The binder, a nanobody, covers a largely helical surface of nematode profilin, where helices from the two ends of the chain lie side by side. All structures here are computed, and the effects on binding are estimates that no experiment has checked.

Target sequence: MSWNDIISNNLVGSGNVSKAAILGFDGSVWAKSDNFNVSVEEAVAAGKCFTQLDALLGTGLRLEGQKYLVLNADEDRIIGKQGASGFFIYKTSKAVIISIYEQGLQPEMCSKTTGALADYFKSIGY

Starting nanobody: EVQLVESGGGLVQAGGSLRLSCVASGIAKLKGLTAWYRQPPGNERDWVATILNPETYYADSVKGRFTVSRDNAKNTLYLQMNSLEPEDTATYYCWDLRNVIWGQGTLVTVSS

The two are predicted to dock like this:
């Protein structure tokens, strides 16, 4: 599976997503866009975030050294925001997909594109 | 406004071949991850093949018999289906990640 091509051509290249990553549940980085400077600690926290849903609403989540307020979290998706930027994290069978939108992009399109990729992963066993 | 329109389905005898086409209309282009799925009568929609240029991926049940390809100039996704079996009977759908859209489907019936 060409994970980097998925990130570059299908998430960031869609025009709906500023930065993206695909992480294993242990925080291992399967792929990320070059501009997404997530630390090892942040990747571990993001990979495990679906095991910590209630806590996330109170603690938020840190990405690229920036704290995001978690607005909504359920079994399938976590939504966060910091100013004009935000994230979506979707869970698949084997991974989490993180997308960041920045000022000028539409949050709903970022979510729709990321969710569609998550559904595709589930359909092919990931 | 984007639509995907499949064509090329029909009735074919086991061992036969069909080529399905999926044409994208409107301003959208088939550039990124695109795929074929199928839904056998009374069953869930199953993944068949993906093209993520230049790479192609196939479900185990169709490997060696089906080939997915894309003609960017014609904005068309193809599925060449050879050595068809009755178990390949299904409605075949194309899907495009970039536009988050499904086609309406084309029926393939493989008779014994």
């Amino acid at each position: 599976m060409s994970w980097n091509d998925i990130i570059s051509n299908n998430l960031v290249g869609s025009g709906n997503v500023s930065k993206a990553a695909i992480l294993g549940f242990d925080g291992s980085v399967w792929a990320k866009s070059d501009n997404f400077n997530v630390s090892v600690e942040e990747a571990v926290a993001a990979g495990k975030c679906f095991t910590q849903l209630d806590a996330l609403l109170g603690t938020g989540l840190r990405l690229e050294g920036q704290k995001y307020l978690v607005l909504n979290a359920d079994e399938d998706r976590i939504i966060g925001k910091q100013g004009a930027s935000g994230f979506f994290i979707y869970k698949t069978s084997k991974a989490v997909i993180i997308s960041i939108y920045e000022q000028g992009l539409q949050p709903e399109m970022c979510s729709k594109t990321t969710g569609a990729l998550a559904d595709y992963f589930k359909s092919i066993g990931y | 406004e984007v639509q995907l329109v499949e064509s090329g389905g029909g009735l074919v005898q086991a061992g036969g071949s069909l080529r399905l086409s999926c044409v994208a209309s409107g301003i959208a282009k088939l550039k990124g991850l695109t795929a074929w799925y199928r839904q056998p009568p009374g069953n869930e929609r199953d993944w068949v093949a993906t093209i993520l240029n230049p790479e192609t991926y196939y479900a185990d049940s169709v490997k060696g018999r089906f080939t997915v390809s894309r003609d960017n100039a014609k904005n068309t996704l193809y599925l060449q289906m050879n050595s068809l079996e009755p178990e390949d009977t299904a409605t075949y759908y194309c899907w495009d990640l970039r536009n988050v859209i499904w086609g309406q489907g084309t029926l393939v019936t493989v008779s014994s």

Residues are numbered sequentially along each chain, without an antibody numbering scheme. At the outset, the binder's CDR1 and CDR3 reach both helices, its CDR2 spans target Met1 to Ile6 and touches Tyr120, and its framework Tyr37 and Trp47 cover target Ser123 and Ile124. Each design is compared with the working design, the best so far.

Consider L97F and V100A, which together are predicted to worsen binding greatly. In CDR3, Leu97 rests against target Asn10, Ala116 and Leu117, and Val100 against Lys112 and Ala116. The variant cannot be placed reliably on the target, so any crowding by the ring or loss of contact at alanine is conjecture.

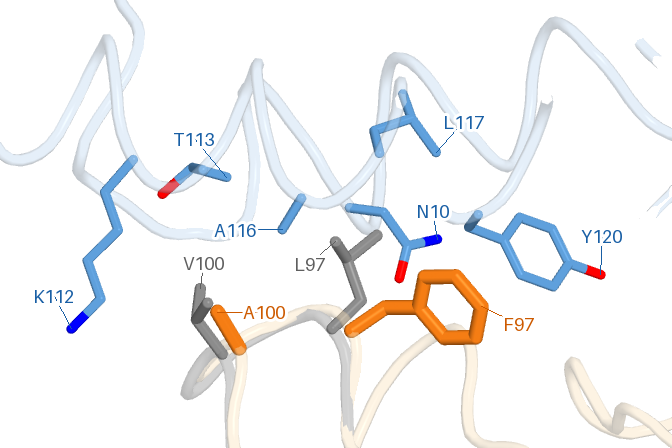
L97F and V100A overlaid on the earlier pose near Asn10, Lys112, Ala116 and Leu117, with old side chains gray, new ones orange and target residues blue. In every panel, a dashed line is a polar contact in that particular model; the text follows the consensus of the predictions, so the two can differ.

With L33A and V100I, predicted binding weakens sharply. CDR1 Leu33 lies against target Tyr120 and hydrogen-bonds to Asn10 through its backbone. Alanine removes most of that side chain, while isoleucine enlarges the one facing target Lys112 and Ala116. No dependable pose emerges to show which matters more.

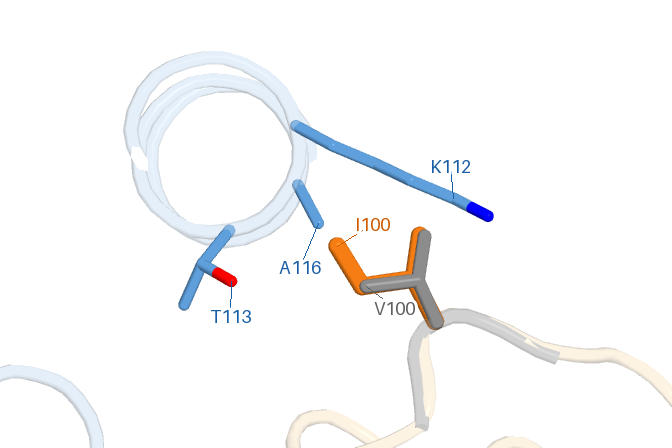
V100I overlaid on the earlier pose near Lys112, Thr113 and Ala116.

Once L33I and Y57F are introduced, binding is expected to fall far below that of the working design. Isoleucine moves a branch closer to the backbone beside target Tyr120, and phenylalanine removes the hydroxyl from CDR2 Tyr57, which touches target Met1. These modest changes leave the binding mode unresolved.

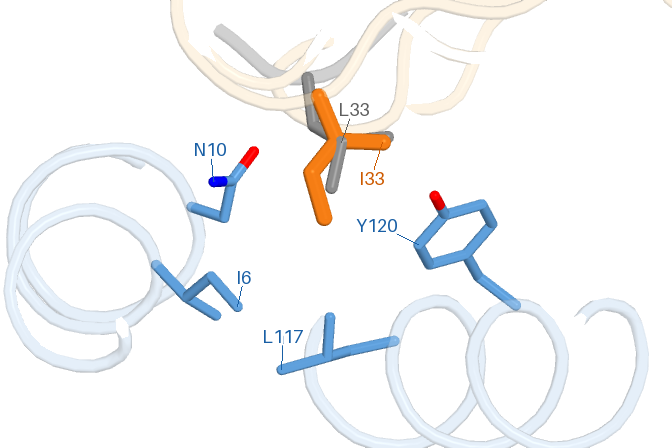
L33I near Ile6, Asn10, Leu117 and Tyr120.

Consider R98Q and V100A, which are computed to worsen binding substantially. CDR3 Arg98 hydrogen-bonds to the backbone of target Asn9 and Gly13, whereas the shorter, neutral glutamine lies against Ser14 and bonds to its backbone. Ala100 only grazes target Lys112 and Ala116. Loosening both CDR3 contacts at once may account for the loss.

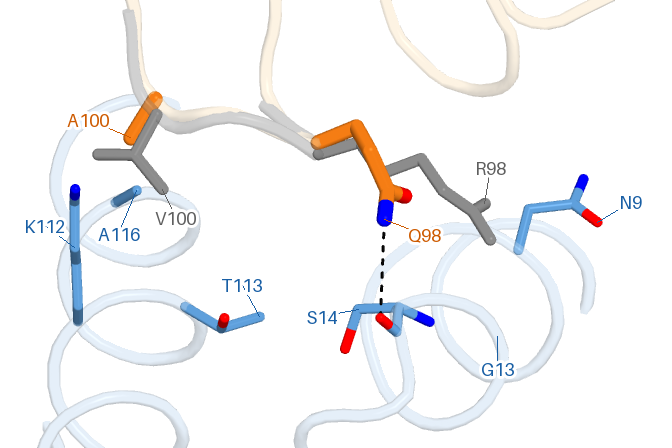
R98Q and V100A near Asn9, Gly13, Ser14, Lys112 and Ala116.

With L33W and L52F, modeled binding weakens greatly. Aromatic rings replace the leucine beside target Tyr120 and the CDR2 leucine over target Asp5 and Ile6. The added bulk may be hard to accommodate, but the variant's placement is too uncertain to tell.

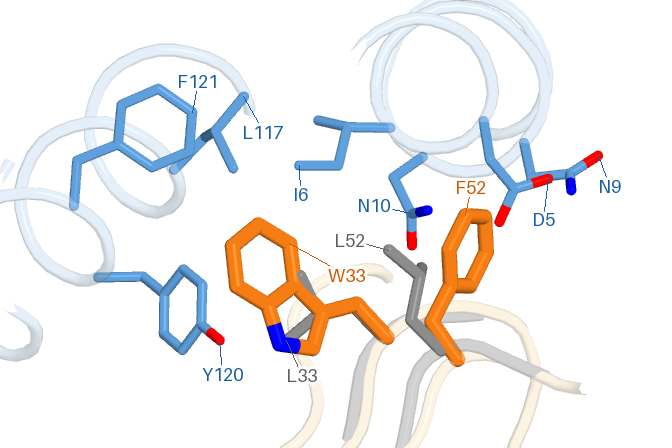
L33W and L52F overlaid on the earlier pose near Asp5, Ile6, Asn10 and Tyr120.

Once Y57E and W95M are introduced, binding is expected to increase. Glu57 keeps the contact with target Met1, while CDR3 Met95 has no stable contact where tryptophan met Ala116 and Tyr120. Binder Leu33 and Thr50 now reach Met1 and Leu33 rests against Asn10, while Leu97 leaves Asn10, Ala116 and Leu117. The binder appears to settle toward the target's N-terminus, although neither mutation can be credited alone. Both enter the working design.

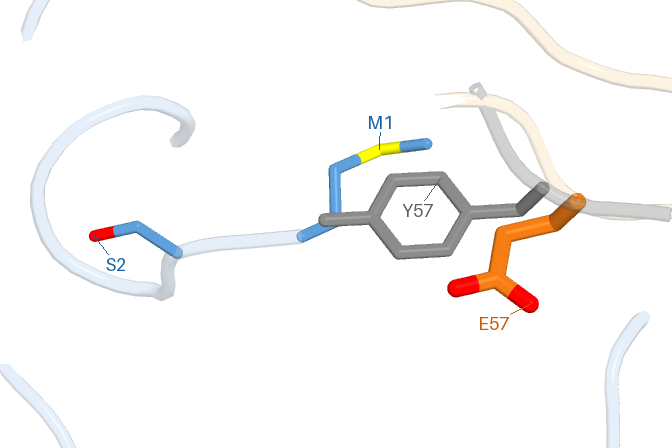
Y57E near Met1 and Ser2.

Consider E55V and R98T, which are predicted to worsen binding. In CDR2, Val55 touches target Met1 but cannot make the hydrogen bond that Glu55 forms with its backbone, and binder Glu57 loses its Met1 contact. Thr98 bonds to target Asn10 and still touches Ser14, but gives up arginine's bond to the Gly13 backbone. The lost backbone bonds are a plausible cost.

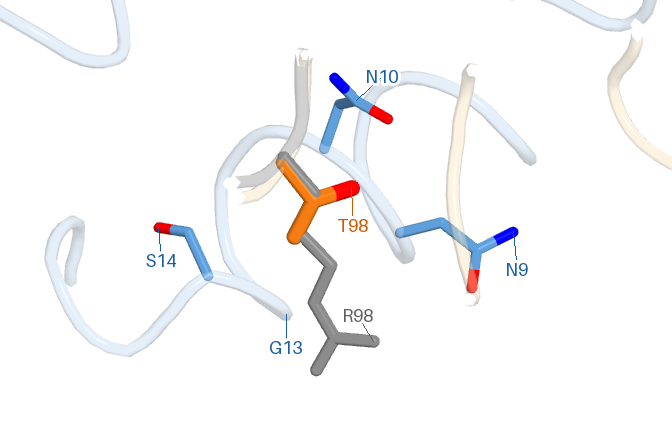
R98T near Asn9, Asn10, Gly13 and Ser14.

With G32H and E57D, predicted binding drops steeply. Histidine adds a ring where CDR1 Gly32 skims target Asn9 and Asn10, and aspartate shortens the acidic side chain against Met1. Reduced loop flexibility or reach could be responsible, though no reliable pose is available to check.

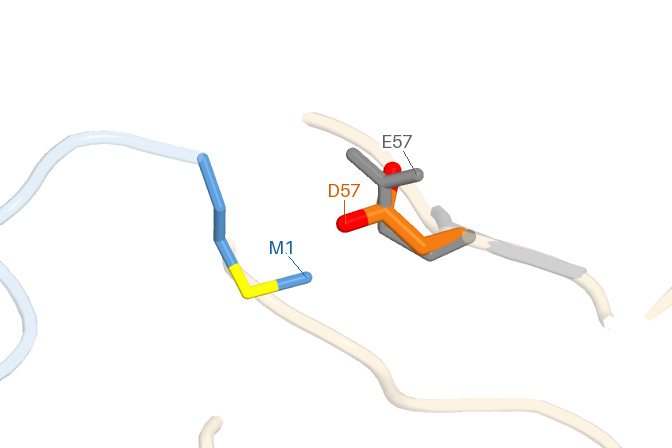
E57D overlaid on the earlier pose near Met1.

Once L33A and E55D are introduced, binding is expected to decrease greatly. Leu33 by now touches target Met1, Ile6, Asn10 and Tyr120, a span alanine is unlikely to cover. Asp55 keeps the charge but may fall short of the Met1 backbone. Both explanations are tentative because the complex is poorly defined.

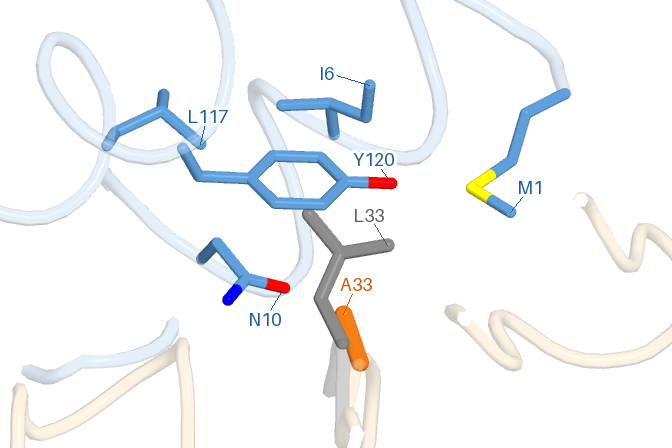
L33A overlaid on the earlier pose near Met1, Ile6, Asn10 and Tyr120.

Consider L97T and V100T, which are computed to worsen binding severely. Leu97 now lies against target Tyr120, and Val100 against Lys112 and Ala116. Threonine brings a hydroxyl to each of these largely nonpolar contacts, where it may lack a partner. The model finds no convincing arrangement for the complex.

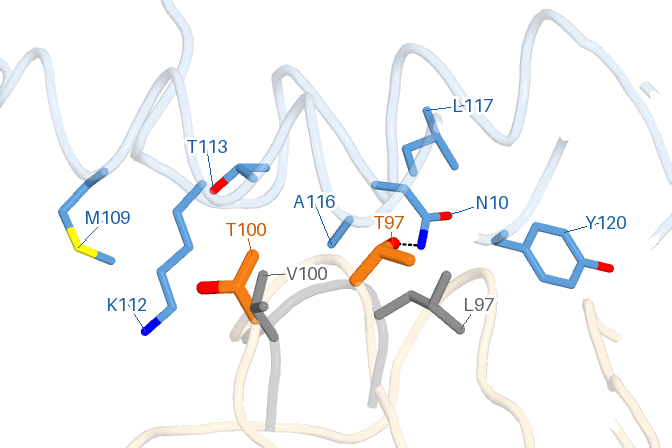
L97T and V100T near Lys112, Ala116, Leu117 and Tyr120.

With K31T and P54S, predicted binding improves. Neither CDR1 Lys31 nor CDR2 Pro54 contacts the target consistently; afterward Thr31 brushes target Asn9 and Ser54 still has no partner. Binder Arg98 gains contact with Asn10, including a bond through its own backbone, but loses its bond to Gly13, while Leu33 loses its Ile6 contact and its bond to Asn10. These exchanges do not clearly explain the gain, which may come from loop shape. Both mutations are carried forward.

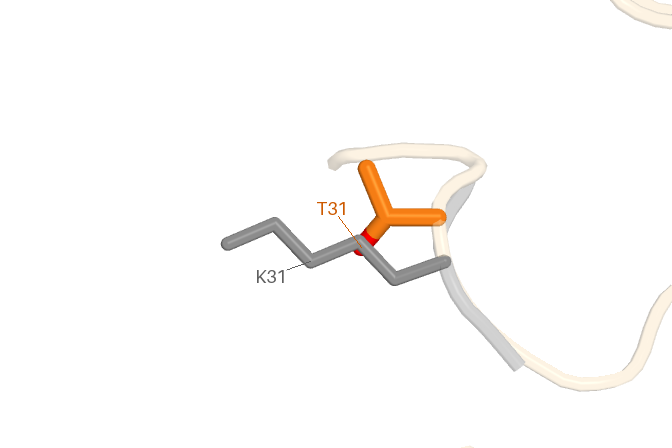
K31T, with no target residue near enough to be drawn.

Once G32V and L33W are introduced, binding is expected to fall far below that of the working design. Gly32 just reaches target Asn9, while Leu33 bonds to Asn9 through its backbone and sits against Asn10 and Tyr120. Enlarging both may crowd CDR1 against the helices, although the resulting pose is undetermined.

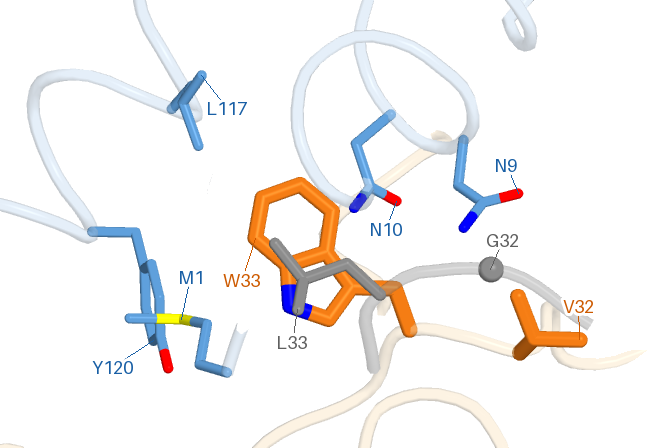
G32V and L33W near Asn9, Asn10 and Tyr120.

Consider E57F and R98Y, which are predicted to worsen binding greatly. Glu57 touches target Met1 and hydrogen-bonds to its backbone; Phe57 does neither, and binder Thr50 and Leu52 also leave Met1. Tyr98 lies along target Asn9, Gly13 and Ser14 and bonds to the Gly13 backbone, but loses Asn10. Binder Leu33 regains its bond to Asn10, which seemingly cannot offset these losses.

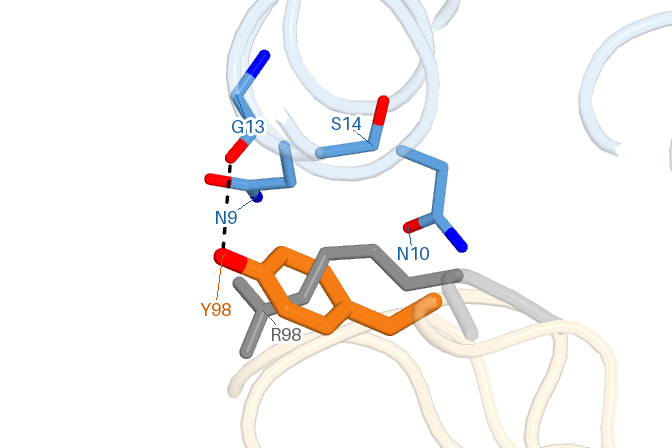
R98Y near Asn9, Asn10, Gly13 and Ser14.

With R98Y and V100W, modeled binding weakens sharply. Tyr98 again trades target Asn10 for the Gly13 backbone, and Trp100 extends valine's footprint to Met109 and Thr113. Meanwhile, binder Trp47, Leu52 and Glu55 lose contact with target Tyr120, Ile6 and Met1, respectively. A bulkier CDR3 may gain local contact by displacing the rest of the binder.

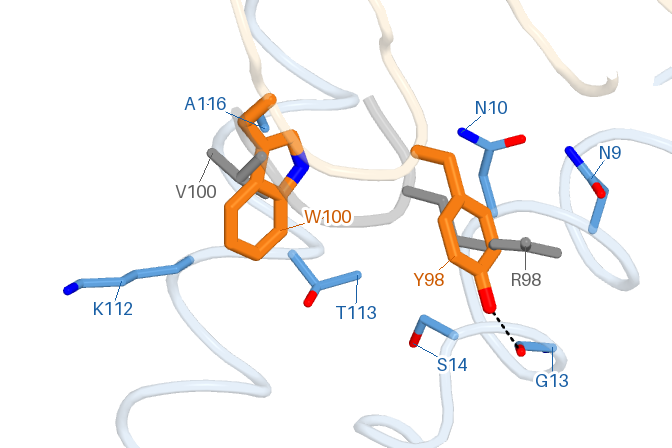
R98Y and V100W near Asn10, Gly13, Ser14, Lys112 and Ala116.

Once L52F and R98H are introduced, binding is expected to decrease. Phe52 keeps leucine's contacts with target Asp5, Ile6 and Asn9 but loses Met1, as do binder Thr50 and Glu55. His98 retains the bond from its backbone to Asn10, yet no longer lies against Asn10 or Ser14. Thinner coverage at both sites probably contributes.

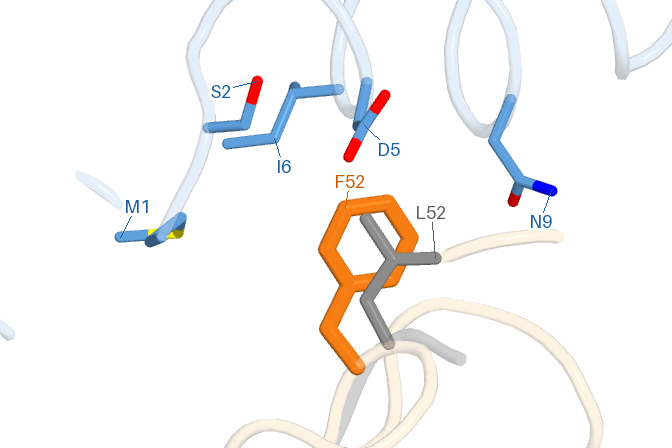
L52F near Met1, Asp5, Ile6 and Asn9.

Consider L97F and V100A again, which are now predicted to improve binding. Phe97 keeps target Tyr120 and adds Ala116, while Ala100 withdraws from Ala116 and keeps Lys112. Binder Leu33 regains its backbone bond to Asn10, Tyr37 rests against Ser123, and Asn53 bonds to Asn9. The same pair fared badly in the starting design, so context matters; perhaps replacing Trp95, which also occupied Ala116 and Tyr120, makes room for the ring. Both mutations join the working design.

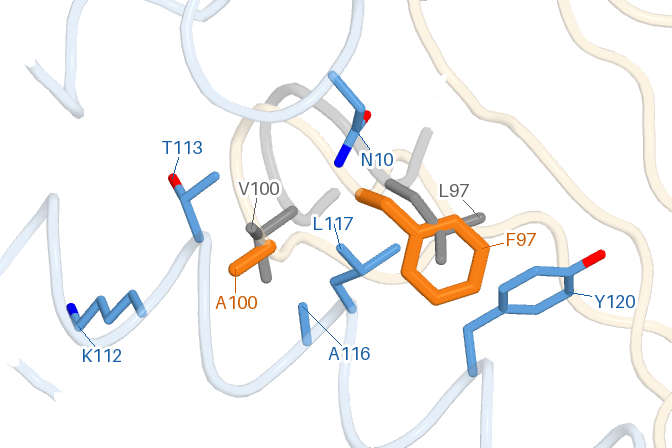
L97F and V100A near Lys112, Ala116, Leu117 and Tyr120.

With G32R and L33M, predicted binding falls steeply. Arg32, despite its length, makes only glancing contact with target Asn9. Met33 keeps Asn10 and Tyr120 and adds Leu117, but loses Met1 and the backbone bond to Asn10. Binder Arg98 also loses its hold on Asn9, suggesting that changes in CDR1 disturb the neighboring CDR3.

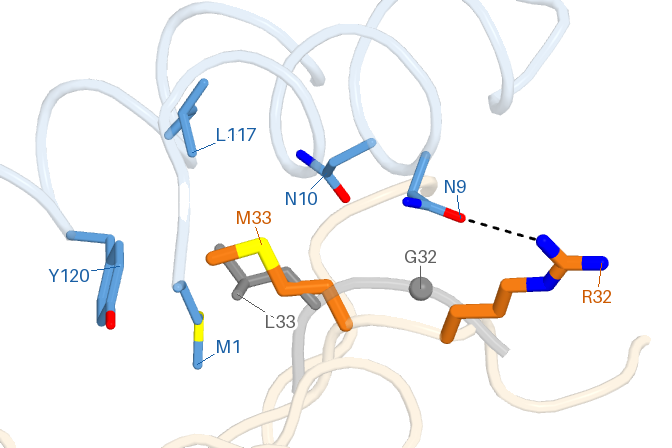
G32R and L33M near Met1, Asn9, Asn10, Leu117 and Tyr120.

Once N99K and A100R are introduced, binding is expected to decrease greatly. In CDR3, Lys99 grazes target Lys112 where asparagine grazed Met109. Arg100 keeps Lys112, adds Gly115 and Ala116, and forms a salt bridge with Asp119. However, binder Thr50 and Glu57 leave Met1, and Asn53 loses its bond to Asn9. These losses, and possibly repulsion from Lys112, appear to outweigh the salt bridge.

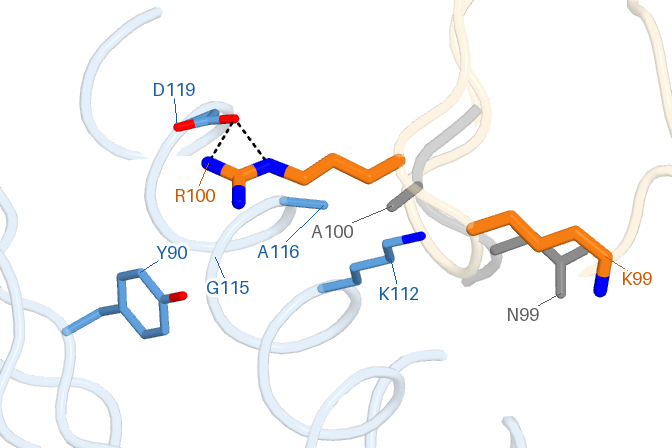
N99K and A100R near Lys112, Gly115, Ala116 and Asp119.

The best design carries K31T, P54S, Y57E, W95M, L97F and V100A. It is predicted to bind far better than the starting nanobody, through a confidently modeled interface.

Final nanobody: EVQLVESGGGLVQAGGSLRLSCVASGIAKLTGLTAWYRQPPGNERDWVATILNSETEYADSVKGRFTVSRDNAKNTLYLQMNSLEPEDTATYYCMDFRNAIWGQGTLVTVSS

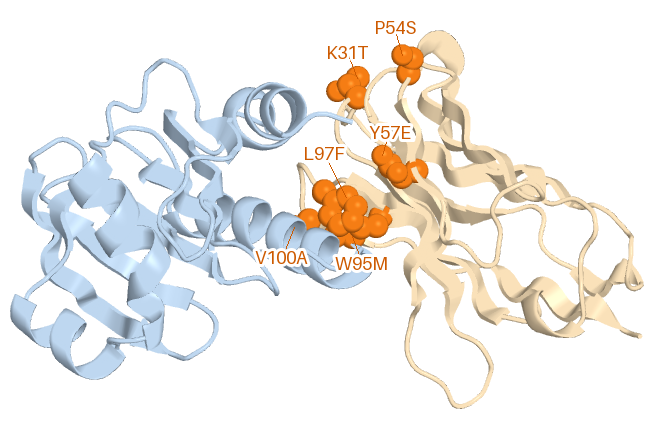
The final complex, with profilin pale blue, the binder pale orange and side chains that differ from the start as orange spheres.

The predictions favor a binder that holds both helices and the target's N-terminus together. Target Tyr120 is enclosed by binder Leu33, Trp47, Thr50 and Phe97, with threonine supplying a hydrogen bond, while Tyr37 and Trp47 cover Ser123 and Ile124. Target Met1 suits nonpolar contact from Leu33 and Leu52, with glutamates at 55 and 57 long enough to bond to its backbone. The polar stretch from target Asn9 to Ser14 suits hydrogen-bonding partners, chiefly the long Arg98, supported by Asn53 and the Leu33 backbone. Near target Ala116 and Lys112, Phe97 pairs well with a small Ala100, though this is seen only after the earlier mutations.

Because mutations come in pairs, individual preferences remain inferences. The models disfavor replacing binder Gly32, Leu33 or Arg98, enlarging Leu52, shortening the CDR2 glutamates, and placing bulky or positive side chains at 100. Above all, they argue against adding contacts at one edge of the site at the expense of those around target Met1 and Asn9.